Interviewer: The target is the copper tolerance protein from Castellaniella, possibly just one domain of it: MPAHAPAHTPAHAQEHAQPERVIEIAMDDAMRFHPDRIPVRPGETVRLRLHNAGRLSHEFVLGKLDEILAHAQEMRAHPGMPAHHEANALTLEPGRSGELVWTFGQPGTLDFACTIPGHYEAGMRGQFLIE

The starting antibody Fv, numbered sequentially along each chain, is: VH: EVQLQESGPSLVKPSQTLSLTCSVTGDAMSIFFLSWIRKFPGNKLEYMGYITTEDNKEYHPSLKSRISITRDTSKNQYYLQLNSVTTEDTATYYCASLGLHVWGAGTTVTVSS VL: DIVLTQSPATLSVTPGDSVSLSCRASQSVYFFLHWYQQKSHESPRLLIKYATELDSGIPSRFSGSGSGTDFTLSINSVETEDFGMYFCQQSFYYPFTFGGGTKLEIK

The predicted pose of the binder on its target:
């Protein structure tokens, strides 16, 4: 028996593994996510499809708010560090789209925000409601 | 590069409406968030409110009943209207873009009979 | 409203001295704290954005530190053009607010 037998973890399921649900989120220059309050279920895995409909760069950073803001401050303090894609974050140039795959945990809330200067201040944030 | 310049009356009588214009020159597309701030005699600064290029707005709660912030993006202009002014509204008024942290030169308005 | 308390109210120094100005917030503003300089008859000039980031064109003798509720603006070796008012401002929670200022004056 291979350690990764198809009966338990089929190889094609990993290549074609699609979350059961796709959630589309638009970002715009009104400094808003659409939608900005999103109900999900505990343990649910979703494909988040993000689209920047604006003419400014926007980001989608997912996590607890304190952690999102602390990470953004750390990245700003070290601007020479290489930019890198993270499992919980996307930065999208105007007109671009991107995807994140995420598995939600315990009931509660999970925040998302754009921390580009001025965007958070203008209200660019939202929440997943895990219920 | 972006520049901001306030214009409007330097003297307004009590109970009248103060109307100011902020004109944007240079890279006007880099402005997405325009604020109005005033400085009272005695060096106290007050953040009055903001407007975005998509008409999202917030006003200071103490001014909410008599302030209006509007814009005309085709003219690259933003407007402040403050109704029913009193001598306590005497101040230097600034527009600023907090996203770029650029300030106008300021315009001093005296409210006096 | 988030109250920003600046201290000292006035700081008298000789050019060449190094100084620190304090700004304390009544609740956390995370890194959404900015420092401005204002000289007589001028508009405010942004010095430090987001607690620690020096704005373009600002001399490196200025620096900012802190997060949360306690913030410091430092000037290493004050120059004669540095005298004037210094304000902190928070942009985390509406309404955005300013501190009362610190006057930096020649001794």
């Amino acid at each position: 028996m291979p350690a990764h037998a198809p009966a338990h973890t089929p190889a094609h399921a990993q290549e074609h593994a699609q979350p059961e649900r796709v959630i589309e989120i638009a970002m715009d220059d009104a400094m808003r996510f659409h939608p900005d309050r999103i109900p999900v279920r505990p343990g649910e895995t979703v494909r988040l499809r993000l689209h920047n409909a604006g003419r400014l760069s926007h980001e989608f950073v997912l996590g607890k708010l304190d952690e999102i803001l602390a990470h953004a401050q750390e990245m700003r303090a070290h601007p020479g560090m290489p930019a890198h894609h993270e499992a919980n974050a996307l930065t999208l140039e105007p007109g671009r789209s991107g995807e994140l795959v995420w598995t939600f945990g315990q009931p509660g809330t999970l925040d998302f925000a754009c921390t580009i200067p001025g965007h958070y201040e203008a209200g660019m944030r939202g929440q997943f409601l895990i219920e | 590069e972006v520049q901001l310049q306030e214009s409007g009356p330097s003297l307004v009588k009590p109970s009248q409406t103060l109307s100011l214009t902020c004109s944007v020159t240079g890279d006007a597309m880099s402005i997405f968030f325009l604020s109005w701030i005033r400085k009272f005699p005695g060096n106290k600064l007050e953040y009055m409110g903001y407007i975005t290029t998509e008409d999202n707005k917030e006003y200071h709660p103490s001014l909410k009943s008599r302030i209006s912030i509007t814009r005309d993006t085709s003219k690259n202009q933003y407007y402040l209207q403050l109704n029913s002014v009193t001598t306590e509204d005497t101040a230097t008024y600034y527009c600023a873009s907090l996203g770029l942290h650029v300030w106008g030169a300021g315009t001093t308005v005296t409210v006096s009979s | 409203d988030i109250v920003l308390t600046q201290s000292p109210a006035t700081l008298s120094v000789t050019p060449g001295d190094s100084v620190s100005l304090s700004c304390r917030a009544s609740q956390s503003v995370y890194f959404f704290l900015h420092w401005y300089q204002q000289k007589s008859h001028e508009s405010p000039r942004l010095l430090i954005k987001y607690a620690t980031e020096l704005d373009s064109g600002i001399p490196s003798r200025f620096s900012g530190s802190g997060s949360g509720t306690d913030f410091t603006l430092s000037i290493n070796s004050v120059e004669t053009e540095d005298f004037g008012m210094y304000f902190c401002q928070q942009s985390f929670y509406y309404p955005f607010t300013f501190g009362g200022g610190t006057k930096l004056e020649i001794k």

Designer: Every structure and outcome here is a computed prediction, not a laboratory measurement.

Interviewer: The first step is heavy T53P, in CDR-H2, where the threonine has no stable contact with the target.

Designer: The predicted effect is negative. Proline finds no partner either, although light F31 picks up target R76. It may restrict the loop without offering anything in return here.

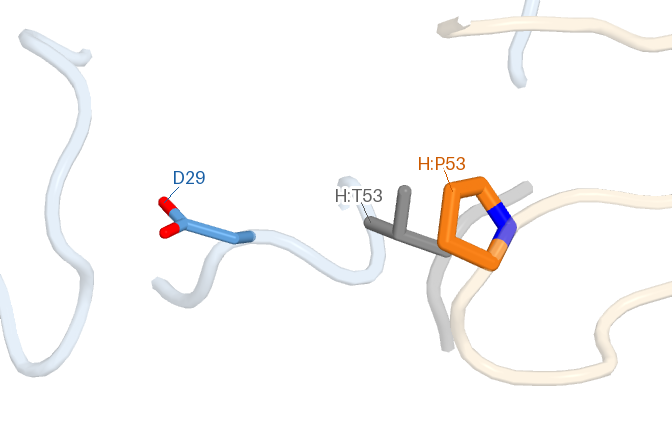
Heavy T53P near target D29, with the old side chain gray, the new one orange and target residues blue. Here and below, any dashes link polar atoms that lie close in one sampled model; the text goes by what most predictions agree on, which may be fewer bonds.

Interviewer: What about heavy F33M/Y50F with light K49G/S91G? Heavy F33 rests on target A122, heavy Y50 grazes E121 and A122, light S91 hydrogen-bonds to E121, and light K49 has no regular partner.

Designer: That ranks far lower, and the antibody cannot be placed reliably. Removing hydroxyls near target E121 or loosening the fold with glycines could matter, but the changes cannot be separated.

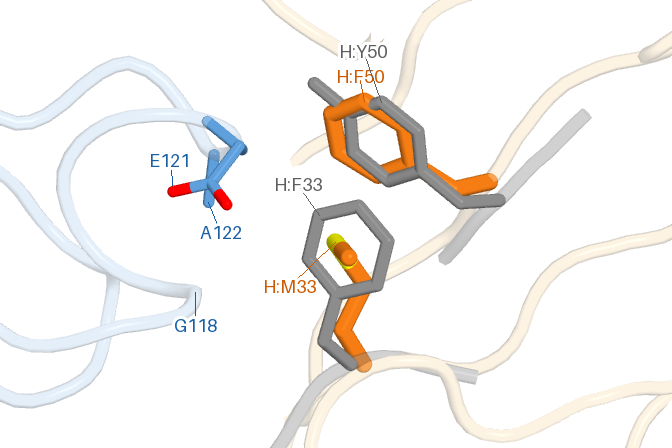
Heavy F33M/Y50F with target G118, E121 and A122.

Interviewer: Next is heavy I31S/F33L/N56R/G99D. Heavy F33 touches target A122, heavy N56 hydrogen-bonds to the A30 backbone, and the other two lack lasting contacts.

Designer: The calculation favors it, and it becomes the incumbent. Heavy S31 meets target L56, heavy L33 lies against M31 and G118, and heavy D99 brushes P117 and G118. Heavy R56 hydrogen-bonds to the backbones of both A30 and A122, despite the like charge of target R32 nearby. Heavy Y50 also bonds to the A122 backbone. These gains may outweigh some lost light-chain contacts, though no single change can take credit.

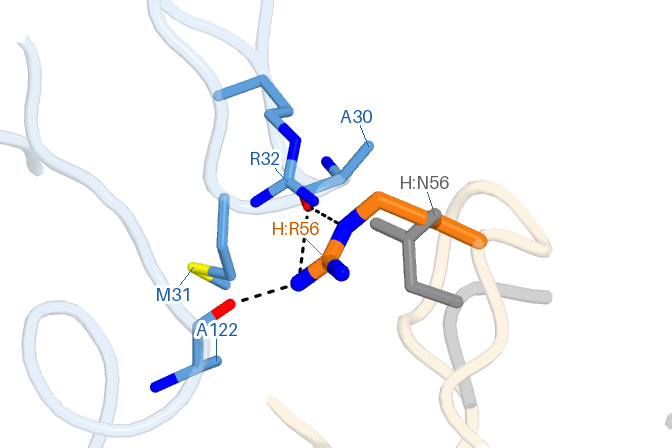
Heavy N56R with target A30, M31, R32 and A122.

Interviewer: And heavy T52F/T53Y/E54F with light E53Q? Heavy T52, T53 and E54 lie along target D29 and A30, with T53 bonded to the D29 backbone. Light E53 forms a salt bridge with target R76.

Designer: It is computed to be strongly unfavorable. The new rings reach target D29, M31, L56 and A122, but the threonine's bond, the salt bridge and heavy Y50's hold on A122 disappear. So much bulk may keep CDR-H2 from seating well.

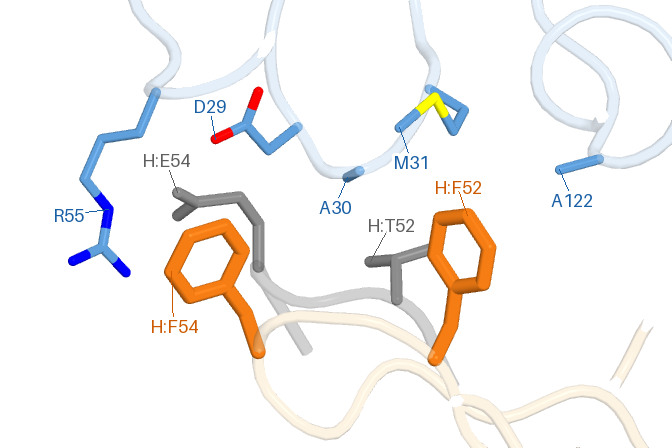
Heavy T52F/E54F with target D29, A30, M31, R55 and A122.

Interviewer: Take heavy E54S alone. The glutamate touches target A30 and the similarly charged D29.

Designer: It ranks lower. Serine removes the charge clash and hydrogen-bonds to the A30 backbone, but leaves D29. Perhaps covering that loop matters more than the repulsion.

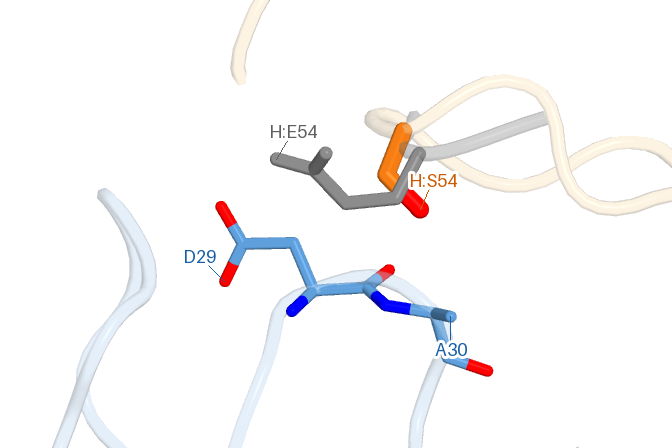
Heavy E54S with target D29 and A30.

Interviewer: How does light F96L fare? This CDR-L3 ring sits against target E121.

Designer: It is predicted to weaken binding greatly. Leucine keeps no stable contact, and light Y50 loses packing against target P117 and E121. The ring probably walls in E121 in a way that leucine cannot.

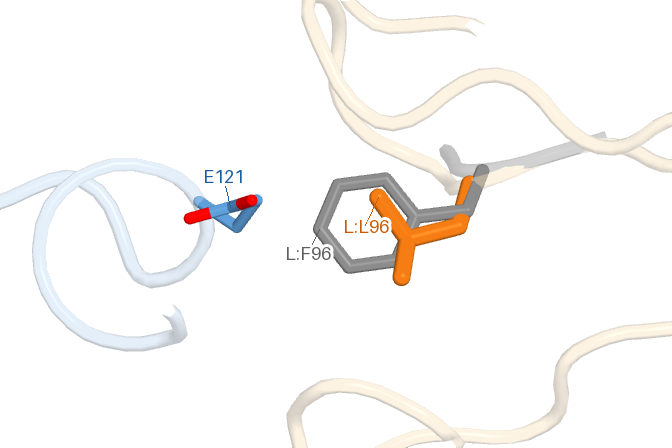
Light F96L with target E121.

Interviewer: Light Y30W enlarges a CDR-L1 ring that lies on the target's helical L65 and L69.

Designer: The calculation disfavors it. Tryptophan keeps both leucines and adds target D66, so the contacts don't explain the drop.

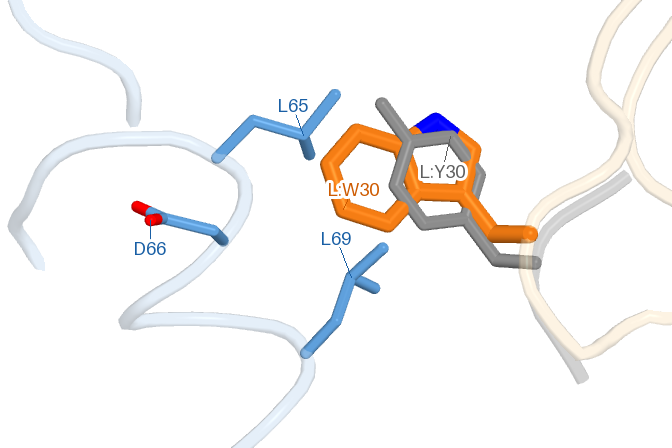
Light Y30W with target L65, D66 and L69.

Interviewer: Then there is light S91M, in CDR-L3, where serine touches target E121.

Designer: The predicted effect is positive, so it carries forward. Methionine touches the same residue, while light Y50 loses some packing. The longer, flexible side chain may fill the space beside E121 better, though the contacts don't establish that.

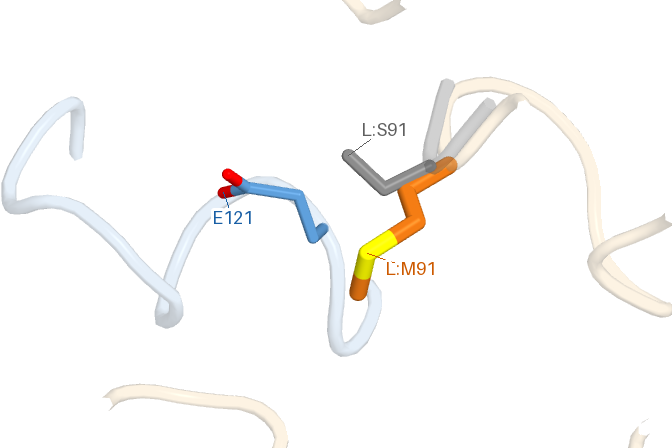
Light S91M with target E121.

Interviewer: What does heavy R56S do? The arginine bonds to the target's A30 and A122 backbones and lies against R32.

Designer: It is predicted to weaken binding. Serine only skims A30. This isolates the arginine's contribution and suggests that bridging the two target loops is worth the nearby positive charge.

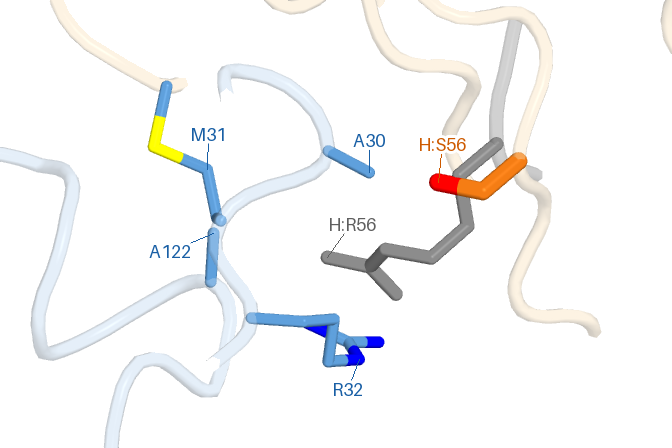
Heavy R56S with target A30, M31, R32 and A122.

Interviewer: Consider heavy Y50M/E54N with light F31Q/Y50E. Heavy Y50 bonds to target A122, and heavy E54 touches D29 and A30. Light F31 covers target L69 and Q73, while light Y50 meets R76 and bonds to E121.

Designer: The calculation strongly disfavors it and finds no dependable binding arrangement. Stripping out aromatic rings and putting an acid near target E121 are both plausible causes.

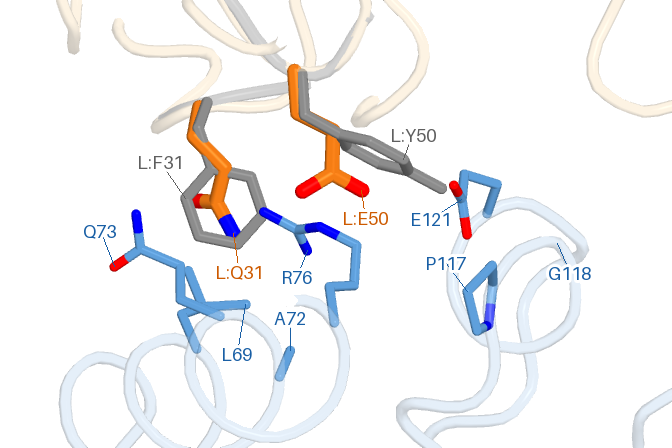
Light Y50E/F31Q, laid onto the earlier design's pose, with target L69, A72, Q73, R76, P117, G118 and E121.

Interviewer: And heavy F32A/L33F/E54D with light Y30L? Heavy F32 spans target M31, L56, G118 and H119, heavy L33 meets G118 and A122, and heavy E54 touches D29 and A30. Light Y30 covers target L65 and L69.

Designer: It ranks much lower. Heavy F33 and D54 keep their predecessors' partners, but heavy A32 retains only M31 and light L30 scarcely reaches L69. The lost rings are the likeliest cause, though neither is isolated.

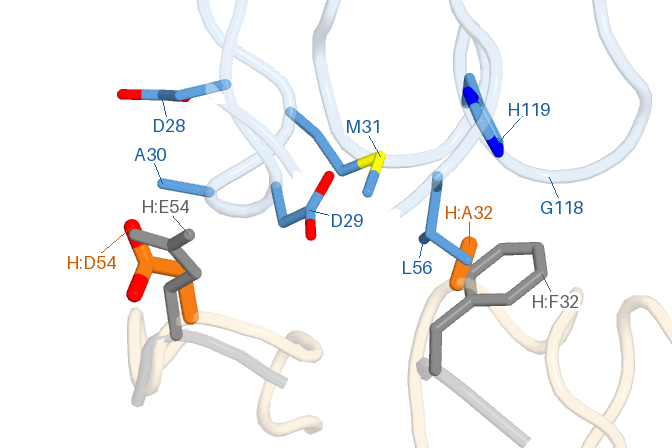
Heavy E54D/F32A with target D28, D29, A30, M31, L56, G118 and H119.

Interviewer: Light F32L replaces a CDR-L1 ring touching target L69, Y120 and E121.

Designer: The predicted effect is sharply negative. Leucine keeps L69 and Y120 but misses E121, and light F92 slips off Y120. The broad ring seems needed to span the target's helix and loop.

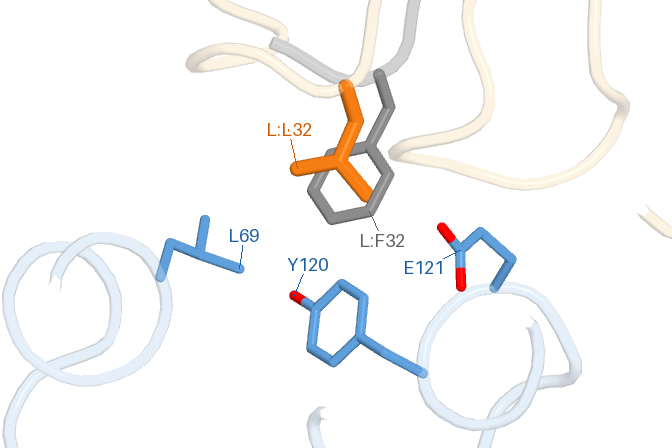
Light F32L with target L69, Y120 and E121.

Interviewer: What about heavy L33P/E54R with light Y30G/Y50H? Heavy L33 meets target G118 and A122, and heavy E54 sits near the acidic D28 and D29. Light Y30 covers target L65 and L69, and light Y50 engages R76 and E121.

Designer: It is computed to be very unfavorable, with no trustworthy placement. Arginine might complement those acids, but any benefit could be swamped by losing the tyrosines or by proline distorting CDR-H1.

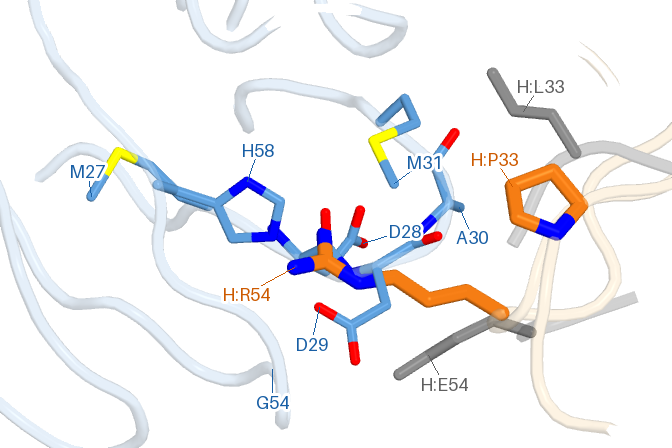
Heavy E54R/L33P, laid onto the earlier design's pose, with target M27, D28, D29, A30, M31, G54 and H58.

Interviewer: Heavy T53P comes up again, on the present incumbent, whose threonine just grazes target D29.

Designer: This time it ranks higher and is kept. Proline now nestles against target M31, and heavy L98 gains G118. The intervening changes may have positioned the loop so that proline has a hydrophobic partner it lacked before.

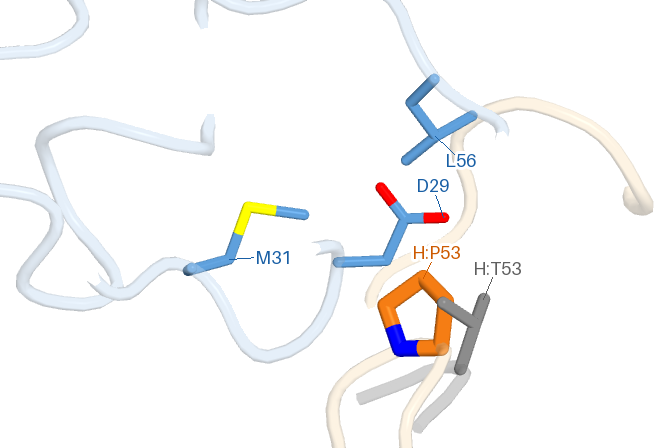
Heavy T53P with target D29, M31 and L56.

Interviewer: And light F92L? The ring lies against target Y120, and its backbone hydrogen-bonds to R125.

Designer: That is computed to be unfavorable. Both contacts survive, so the cause is unclear; an aromatic ring may simply match the tyrosine better.

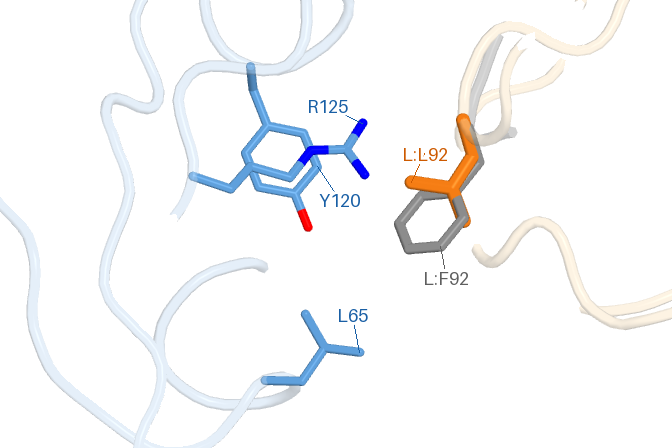
Light F92L with target L65, Y120 and R125.

Interviewer: Light T52N changes a CDR-L2 residue with no consistent target contact.

Designer: It ranks about level, and the incumbent stays. Asparagine also stays clear of the target, which probably explains the indifference.

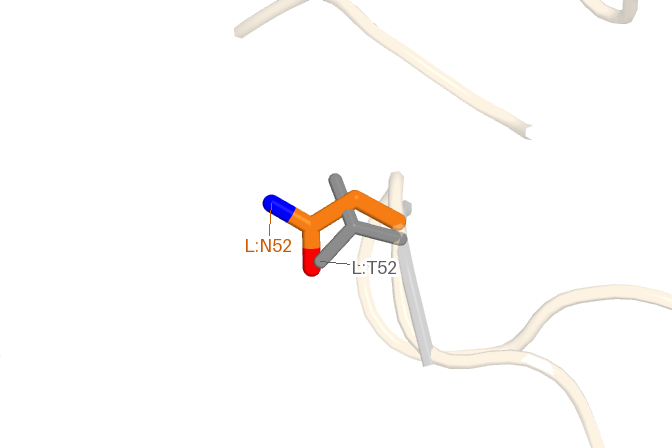
Light T52N, with no target residue close enough to draw.

Interviewer: Light E53I replaces the glutamate that forms the salt bridge with target R76.

Designer: The predicted effect is roughly neutral, so it is not adopted. Isoleucine still touches R76, and light Y50 and T52 gain hydrogen bonds to target Q73, while CDR-L1 loses some contact with L65 and L69. These shifts may offset one another, and the salt bridge looks replaceable.

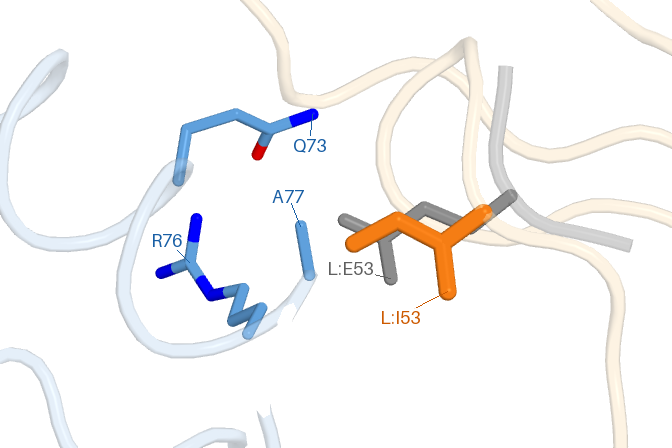
Light E53I with target Q73, R76 and A77.

Interviewer: Which design comes out best overall?

Designer: The one carrying heavy I31S/F33L/T53P/N56R/G99D and light S91M. It ranks far above the start, with a confidently predicted interface, and its sequence is: VH: EVQLQESGPSLVKPSQTLSLTCSVTGDAMSSFLLSWIRKFPGNKLEYMGYITPEDRKEYHPSLKSRISITRDTSKNQYYLQLNSVTTEDTATYYCASLDLHVWGAGTTVTVSS VL: DIVLTQSPATLSVTPGDSVSLSCRASQSVYFFLHWYQQKSHESPRLLIKYATELDSGIPSRFSGSGSGTDFTLSINSVETEDFGMYFCQQMFYYPFTFGGGTKLEIK

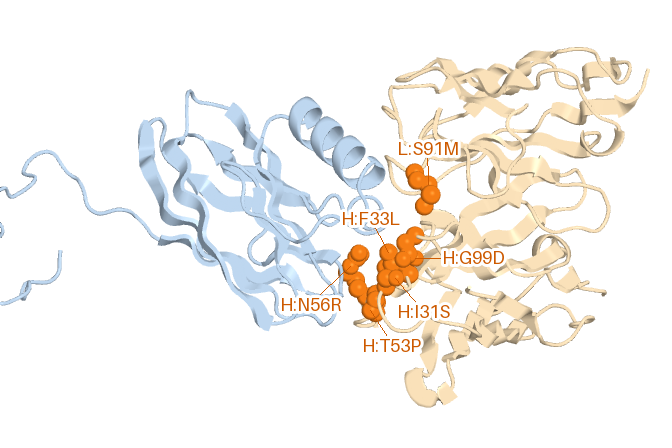
The final complex, with the target pale blue, the binder pale orange and side chains that differ from the start as orange spheres.

Interviewer: What does this target want from a binder?

Designer: The predictions favor aromatic rings around target Y120 and E121. Phenylalanine beats leucine at light 32 and 96 by a wide margin, and plainly at light 92. Methionine is preferred to serine at light 91, and tyrosine to tryptophan at light 30, where it joins light F31 on the target's helix.

On the heavy chain, they favor R56 reaching the target's A30 and A122 backbones, E54 over serine beside D29, and P53 once it can meet M31. Heavy F32 and both Y50 residues look worth keeping, although they change only in combinations. Light 52 and 53 tolerate the single changes tried.

The calculations argue against shrinking the interface rings, probably against crowding CDR-H2 with aromatics, and against removing a like charge at the expense of the contacts that residue makes.